# Shaping a nanobody against a bacterial plasmid stabilization protein

How does a binder hold a surface where hydrophobic side chains lie among charged ones? That is the problem at this mostly helical site on a bacterial plasmid stabilization protein. Covering hydrocarbon is favorable, but a polar group that loses its water needs a new partner.

Target sequence: MEQKRFEVIFSPSAQKDLEKLEVDKALQLATDIKIYLETSPFPFGKTRIKKLTNFDPPLYRLRSGVFRIYYRIHPKEVIVLAITHKKNSEKFLKKFR

Starting nanobody (VHH): QVQLQESGGGLVQAGGSLRLSCAASGSSFSTKVFGWYRQAPGKEREFVAAINTVSKTTYADSVKGRFTISRDNAKNTVYLQMNSLKPEDTAVYYCAVLNLVELRWDYWGQGTQVTVSS

Predicted structure:
């Protein structure tokens, strides 16, 4: 198990996104997000993470099955801003801007 | 702080029905995710059913089609309707609140015994 380098924090909005999912899906997703982003939230050679280039500060996206997780990286923290279904990702990004 | 109290357990013959209640006090009920777990003697506590803030449900495979979880936000109560009961359903049934961001079940009730006779 790799060493934890970042604390993963869910915004109030991201927490509400999780709470609206079926509980088994929400638990699996929250676990995947914490484990994956606590150790290495950067895209370096990772196909599941993308840096979205049209955002300042940078916005990152993690893929987890049909879900897309949008977050920003700060010193020692990863702030999860939203969790969307892939069907809604383009609508979300337009509103986020 | 949330306090949970289960009720409605008892002795029932196989094929029978029971309705469990979980009364919640304290924090806002409508913003919480609830679940039912059960524990038979000598076994690990196992998941039964859960209900989220928008009343979407999840069931263990062993109870699908027989058990129904529901919530009544006006009464601050979660229910578990148990139909077609089997001896294998014999256990102490617990309700709990799920903390999704911390990945743990907070605030457990004291449990209610369900015994299904063959």
């Amino acid at each position: 198990m790799e060493q934890k380098r970042f604390e993963v924090i869910f915004s109030p909005s991201a927490q509400k996104d999780l709470e609206k999912l079926e509980v088994d899906k929400a638990l699996q997703l929250a676990t995947d997000i914490k484990i994956y982003l606590e150790t290495s939230p950067f895209p370096f050679g990772k196909t599941r993470i993308k840096k979205l280039t049209n955002f300042d500060p940078p916005l990152y996206r993690l893929r987890s099955g049909v879900f897309r997780i949008y977050y920003r990286i700060h010193p020692k923290e990863v702030i999860v801003l939203a969790i969307t279904h892939k069907k809604n990702s383009e609508k979300f990004l337009k509103k986020f801007r | 702080q949330v306090q949970l109290q289960e009720s409605g357990g008892g002795l029932v013959q196989a094929g029978g029905s029971l309705r469990l209640s979980c009364a919640a006090s304290g924090s806002s009920f409508s913003t919480k995710v609830f679940g039912w777990y059960r524990q038979a003697p000598g076994k690990e506590r196992e998941f039964v059913a859960a209900i989220n803030t928008v009343s979407k449900t999840t069931y263990a495979d062993s109870v699908k089609g027989r058990f129904t979880i529901s919530r009544d936000n006006a009464k601050n109560t979660v229910y578990l309707q148990m139909n077609s009961l089997k001896p294998e359903d014999t256990a102490v049934y617990y309700c709990a609140v799920l903390n999704l961001v911390e990945l743990r079940w907070d605030y457990w009730g004291q449990g209610t015994q369900v015994t299904v006779s063959s």

Numbering runs sequentially along each chain, without an antibody scheme. All structures and binding outcomes here are computed, not measured.

In the starting design, the binder's CDR2 loop follows target residues E19 to D24, across the turn between two helices, and hydrogen bonds to their backbone. CDR1 meets target E19, while CDR3 covers a largely hydrophobic patch including target F10, L18, A26, L27 and A30. Each mutant is made from, and compared with, the best design so far.

## T to Y at position 57, L to E at position 98

With T to Y at position 57 and L to E at position 98, predicted affinity falls steeply. Binder T57 only grazes target E22, whereas L98 rests on target L27. The mutant has no reliable pose. A charge against leucine is plausibly costly, but the two mutations cannot be separated.

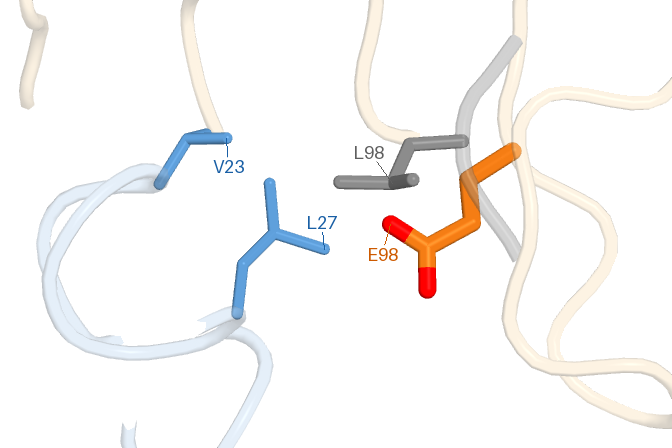
L to E at position 98, laid onto the earlier pose, with the old side chain gray, the new one orange, and target V23 and L27 blue. Only one of the repeated predictions is pictured each time, with dashes for its possible hydrogen bonds; the discussion ignores those that don't recur across predictions.

## T to K at position 53

Under T to K at position 53, predicted binding is far worse. The threonine, in CDR2, hydrogen bonds to the backbone of target E19. The mutant cannot be placed with confidence, and a long, charged lysine probably cannot reproduce that short-range bond.

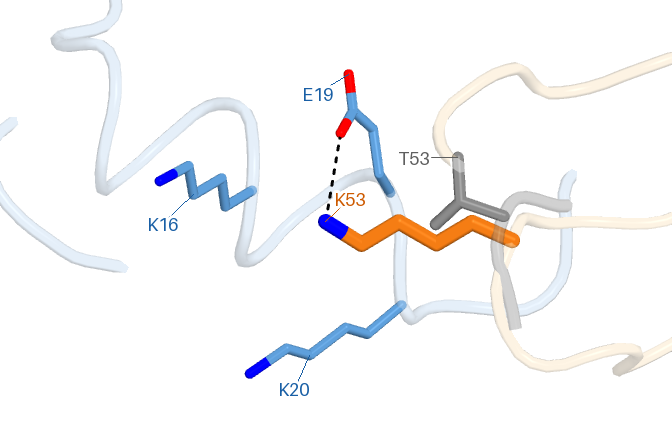
T to K at position 53, with target K16, E19 and K20.

## L to K at position 98, V to I at position 101

The expected effect on affinity of L to K at position 98 with V to I at position 101 is severely detrimental. Binder L98 contacts target L27, while V101 fits against target F10 and Q15 and bonds through its backbone to K34. No dependable pose emerges. Charge at 98, extra bulk at 101, or both could be responsible.

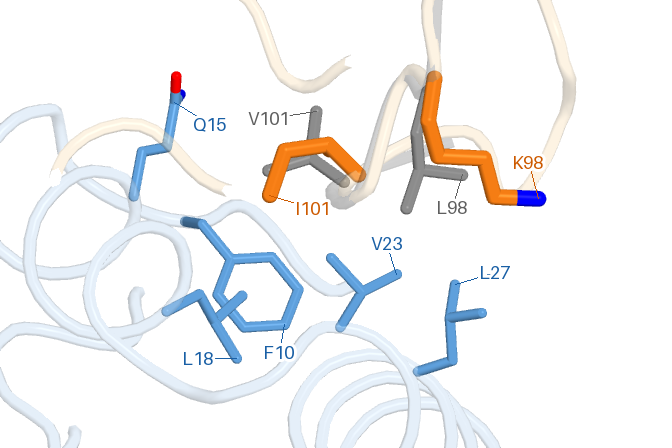
L to K at position 98 and V to I at position 101, with target F10, Q15, L18, V23 and L27.

## T to E at position 57, L to V at position 103

Introducing T to E at position 57 and L to V at position 103 leaves predicted affinity about unchanged, so the starting design stays. Binder E57 makes no lasting contact. Where L103 lies against target A30 and T31, the shorter valine only brushes them, along with L27 and K34. Looser hydrophobic contact seems tolerable here, unless the mutations offset each other.

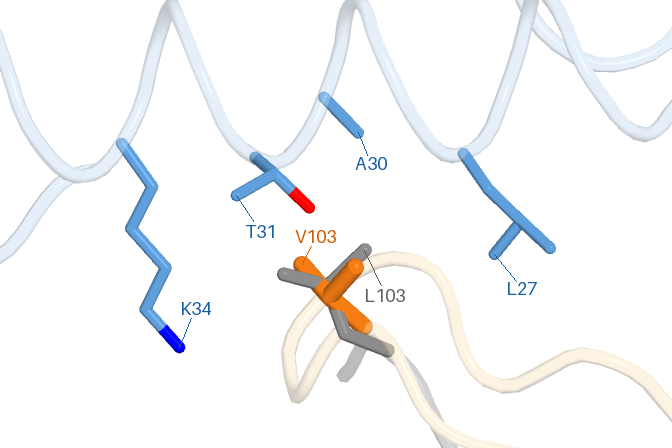
L to V at position 103, with target L27, A30, T31 and K34.

## T to Y at positions 31 and 53

The mutant with T to Y at positions 31 and 53 shows a large loss in predicted affinity. Binder T31 skims target E19, and T53 bonds to that residue's backbone. The new pose is uncertain. As with lysine, a large replacement at 53 may disrupt the bond, though Y31 could contribute.

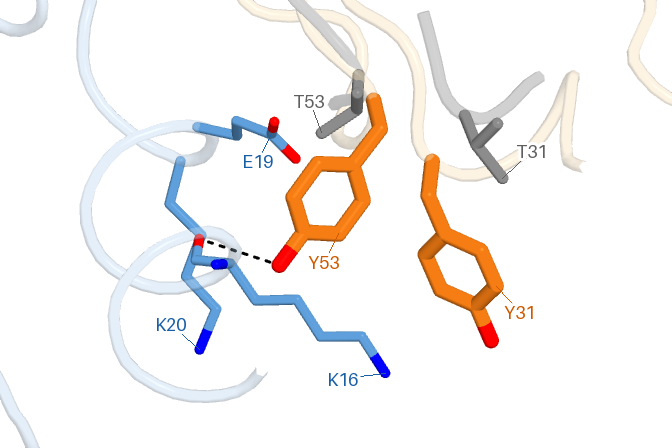
T to Y at positions 31 and 53, with target K16, E19 and K20.

## T to S at position 58, L to Y at position 100

With T to S at position 58 and L to Y at position 100, computed affinity drops sharply. Binder T58 bonds to the backbone of target V23 and leans on D24, while L100 nestles among target L18, E19, A26 and L27. The mutant finds no convincing placement. Tyrosine may be too large for that hollow, but the serine may also carry a cost.

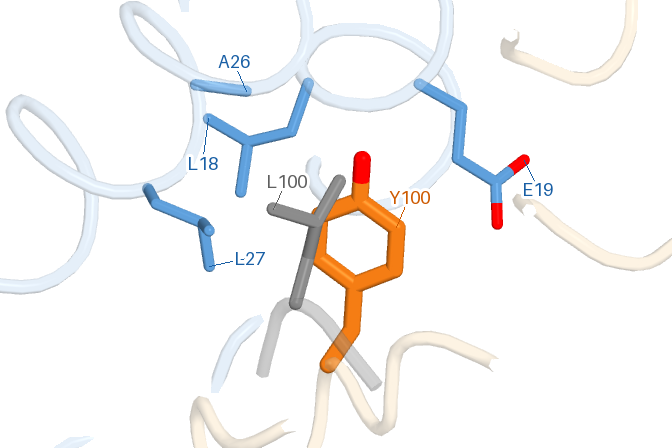
L to Y at position 100, with target L18, E19, A26 and L27.

## L to W at position 98

Under L to W at position 98, modelled binding is far worse. Leucine's contact with target L27 gives way to a complex with no trustworthy pose. Tryptophan is also hydrophobic, which suggests that size and shape matter here as well as polarity.

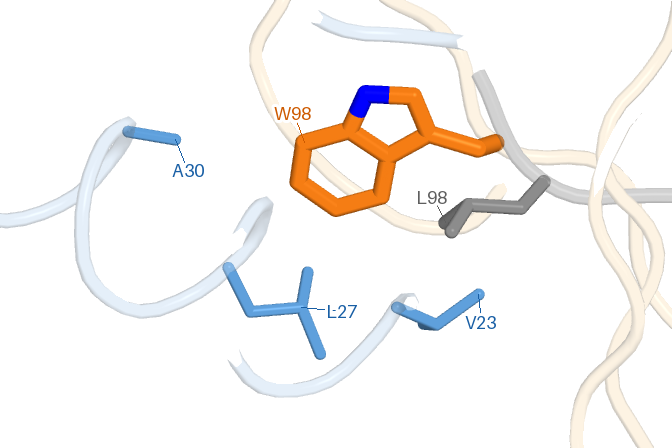
L to W at position 98, with target V23, L27 and A30.

## V to S at position 101

The expected effect on affinity of V to S at position 101 is beneficial, and this becomes the best design so far. Serine keeps the contact with target F10 and the backbone bond to K34, but gives up Q15. Elsewhere, binder T53 gains a backbone-to-backbone hydrogen bond with target E19. A smaller side chain may let the loops settle more closely.

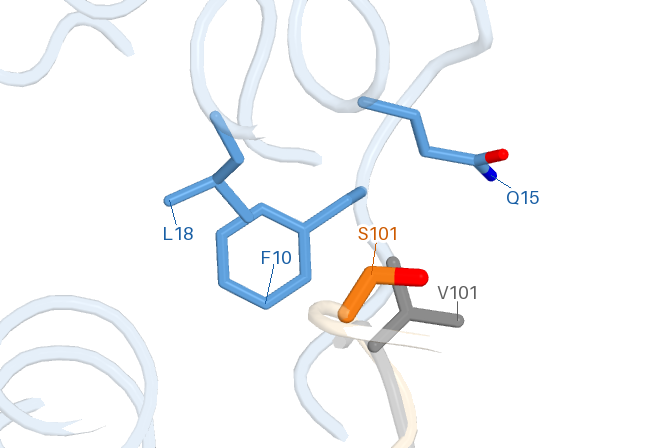
V to S at position 101, with target F10, Q15 and L18.

## E to Y at position 102

Introducing E to Y at position 102 decreases predicted affinity. The glutamate lightly touches target K34, whereas tyrosine reaches target E7 and I9 and bonds through its backbone to K34. The pose shifts, bringing binder N52 and T58 against target V23 and letting K56 bond to the backbone of target K20. Meanwhile, N52 loses its own bond there, V33 leaves target E19, and T53 loses its backbone-to-backbone bond. The new contacts apparently do not repay those displaced.

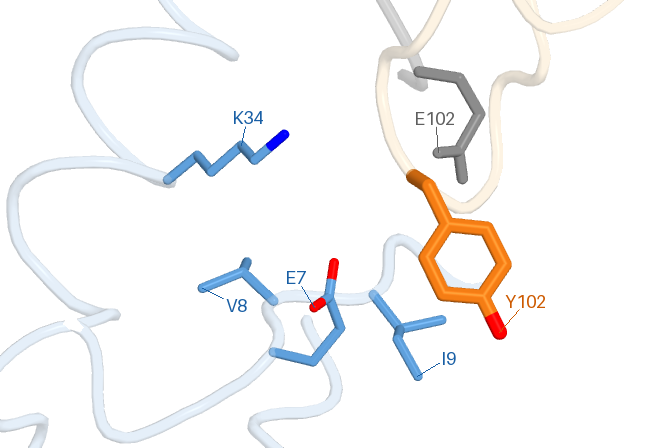
E to Y at position 102, with target E7, V8, I9 and K34.

## V to K at position 33

The mutant with V to K at position 33 suffers a large loss in predicted affinity. This CDR1 valine sits against target E19, so lysine might seem to offer a salt bridge, yet no reliable pose results. There may be too little room for a long side chain whose charge needs solvation.

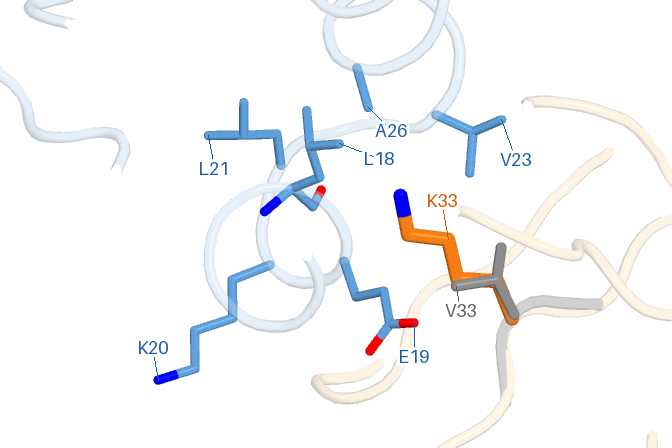
V to K at position 33, laid onto the earlier pose, with target L18 to L21, V23 and A26.

## T to I at position 58

With T to I at position 58, predicted affinity goes far down. Isoleucine still meets target D24 but lacks the hydroxyl that bonds to the backbone of V23. In CDR3, binder L100 also loses target A26 and L27, and S101 loses target F10. The hydroxyl may therefore help position the whole interface.

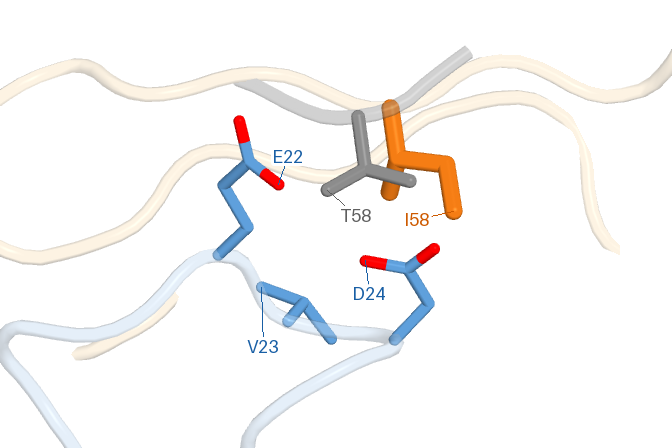
T to I at position 58, with target E22, V23 and D24.

## I to M at position 51

Under I to M at position 51, computed binding is worse. Both side chains at this CDR2 position make only glancing contact with target V23, so the contacts do not explain the result.

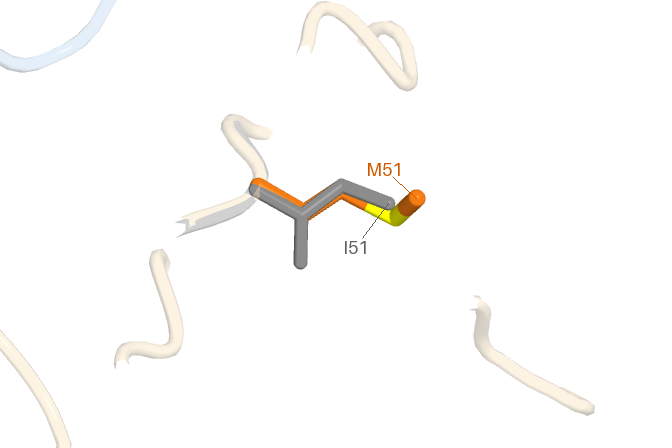
I to M at position 51, with no target residue near enough to draw.

## T to E at position 57, T to S at position 58

The expected effect on affinity of T to E at position 57 with T to S at position 58 is detrimental. Binder position 57 grazes target E22 either way. Serine keeps the bond to the backbone of target V23 but loses the packing against D24. Threonine's methyl group probably matters, although this pair does not isolate it.

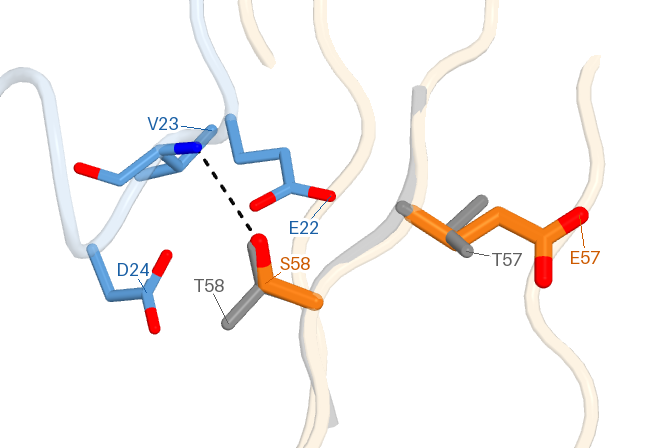
T to E at position 57 and T to S at position 58, with target E22, V23 and D24.

## K to I at position 56, T to S at position 58

Introducing K to I at position 56 and T to S at position 58 lowers predicted affinity. Isoleucine rests on target E22 as lysine does. Binder S58 now also meets E22, giving up target V23 and D24, and T53 loses its hydrogen bonds to target E19. Weakened backbone recognition is a likely cause, arising from either mutation or both.

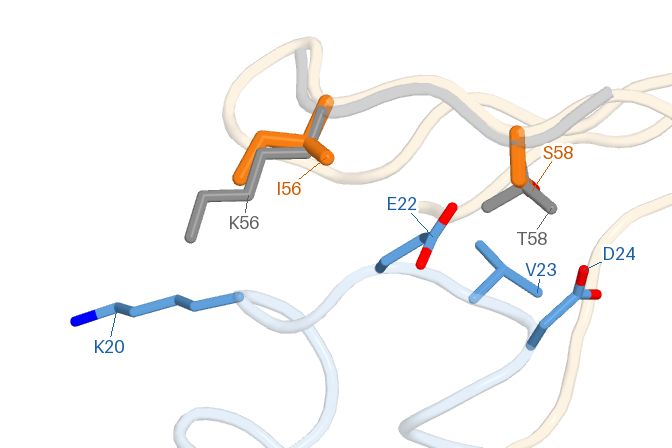
K to I at position 56 and T to S at position 58, with target K20, E22, V23 and D24.

## L to S at position 103

The mutant with L to S at position 103 shows a loss in predicted affinity. In the best design so far, this leucine covers target A30, T31 and K34. Serine instead hydrogen bonds to T31, and binder L98 picks up target V23. These gains seem worth less than hydrophobic cover on the helix.

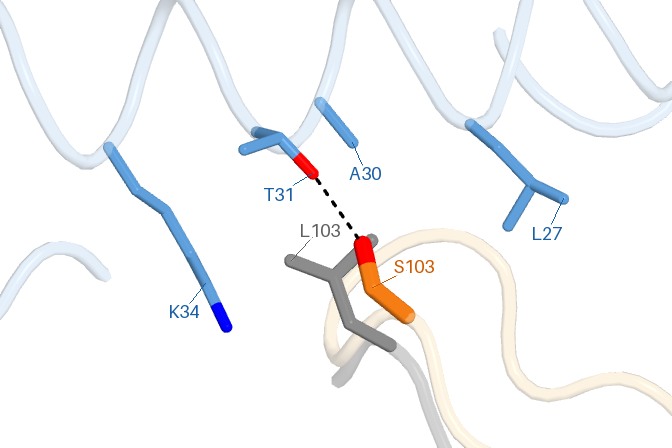
L to S at position 103, with target L27, A30, T31 and K34.

## L to I at position 100, S to A at position 101

With L to I at position 100 and S to A at position 101, predicted affinity goes up, and both mutations are carried forward. Isoleucine keeps target L18, A26 and L27 but releases E19. Alanine retains target F10 and the backbone bond to K34, and regains Q15. The pair may fit the patch more neatly, but neither mutation can take the credit alone.

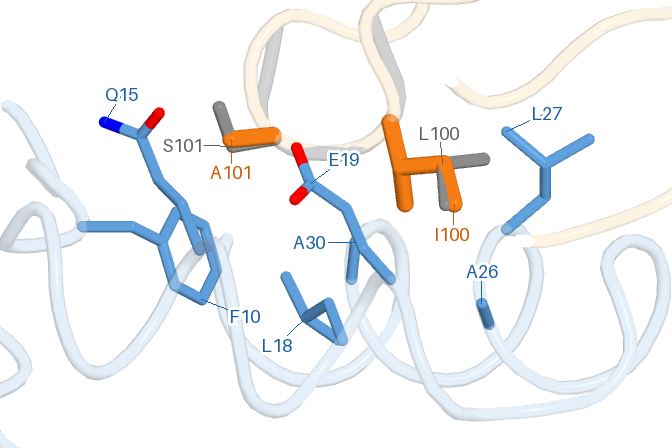
L to I at position 100 and S to A at position 101, with target residues including F10, Q15, L18, A26 and L27.

## W to N at position 105

Under W to N at position 105, predicted binding is better, and the mutation is kept. Neither side chain at this CDR3 position touches the target consistently, so direct contacts leave the gain unexplained.

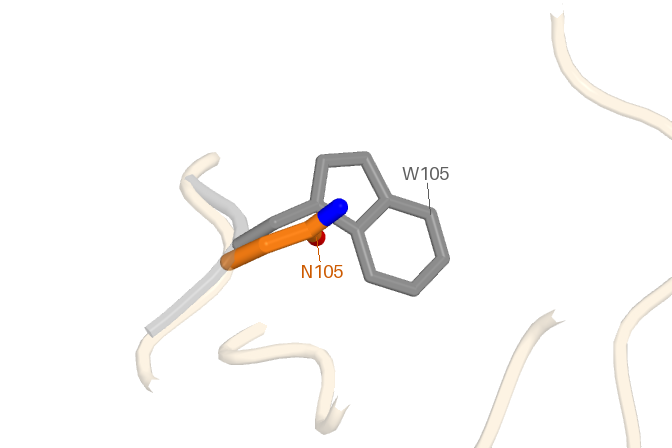
W to N at position 105, with no target residue near enough to draw.

## The resulting design

The best design overall: QVQLQESGGGLVQAGGSLRLSCAASGSSFSTKVFGWYRQAPGKEREFVAAINTVSKTTYADSVKGRFTISRDNAKNTVYLQMNSLKPEDTAVYYCAVLNIAELRNDYWGQGTQVTVSS

It carries L to I at position 100, V to A at position 101 (by way of serine) and W to N at position 105. Its predicted binding is far better than the starting design's, and its interface is modelled with confidence. In this complex, binder E102 forms a salt bridge with target K34, T58 also hydrogen bonds to target D24, and L103 lies on target L27 and T31.

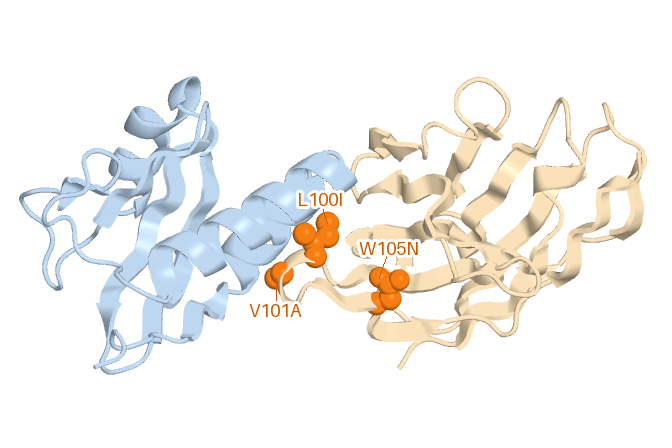
The final complex, with the target pale blue, the binder pale orange, and side chains that differ from the start as orange spheres.

## What this target wants from a binder

The predictions favor short polar side chains in CDR2 that recognize the target's backbone: N52 along target E19 to L21, T53 at E19, and T58 at V23. Threonine appears to suit position 58 because it offers both a hydroxyl and a methyl group. Nearby, binder V33 is preferred to lysine, and I51 to methionine.

In CDR3, they favor medium aliphatic side chains at 98, 100 and 103, around target L27 and its hydrophobic neighbors, and a small residue at 101, against target F10. Glutamate fares better than tyrosine at 102, and asparagine better than tryptophan at 105.

The predictions argue against lysine at 33 or 53, tryptophan at 98, removing the hydroxyl at 58, and serine at 103. Charge at 98 and tyrosine at 53 or 100 are also suspect, though seen only in double mutants. Overall, they favor compact CDR3 side chains that leave CDR2's hydrogen bonds to the target backbone undisturbed.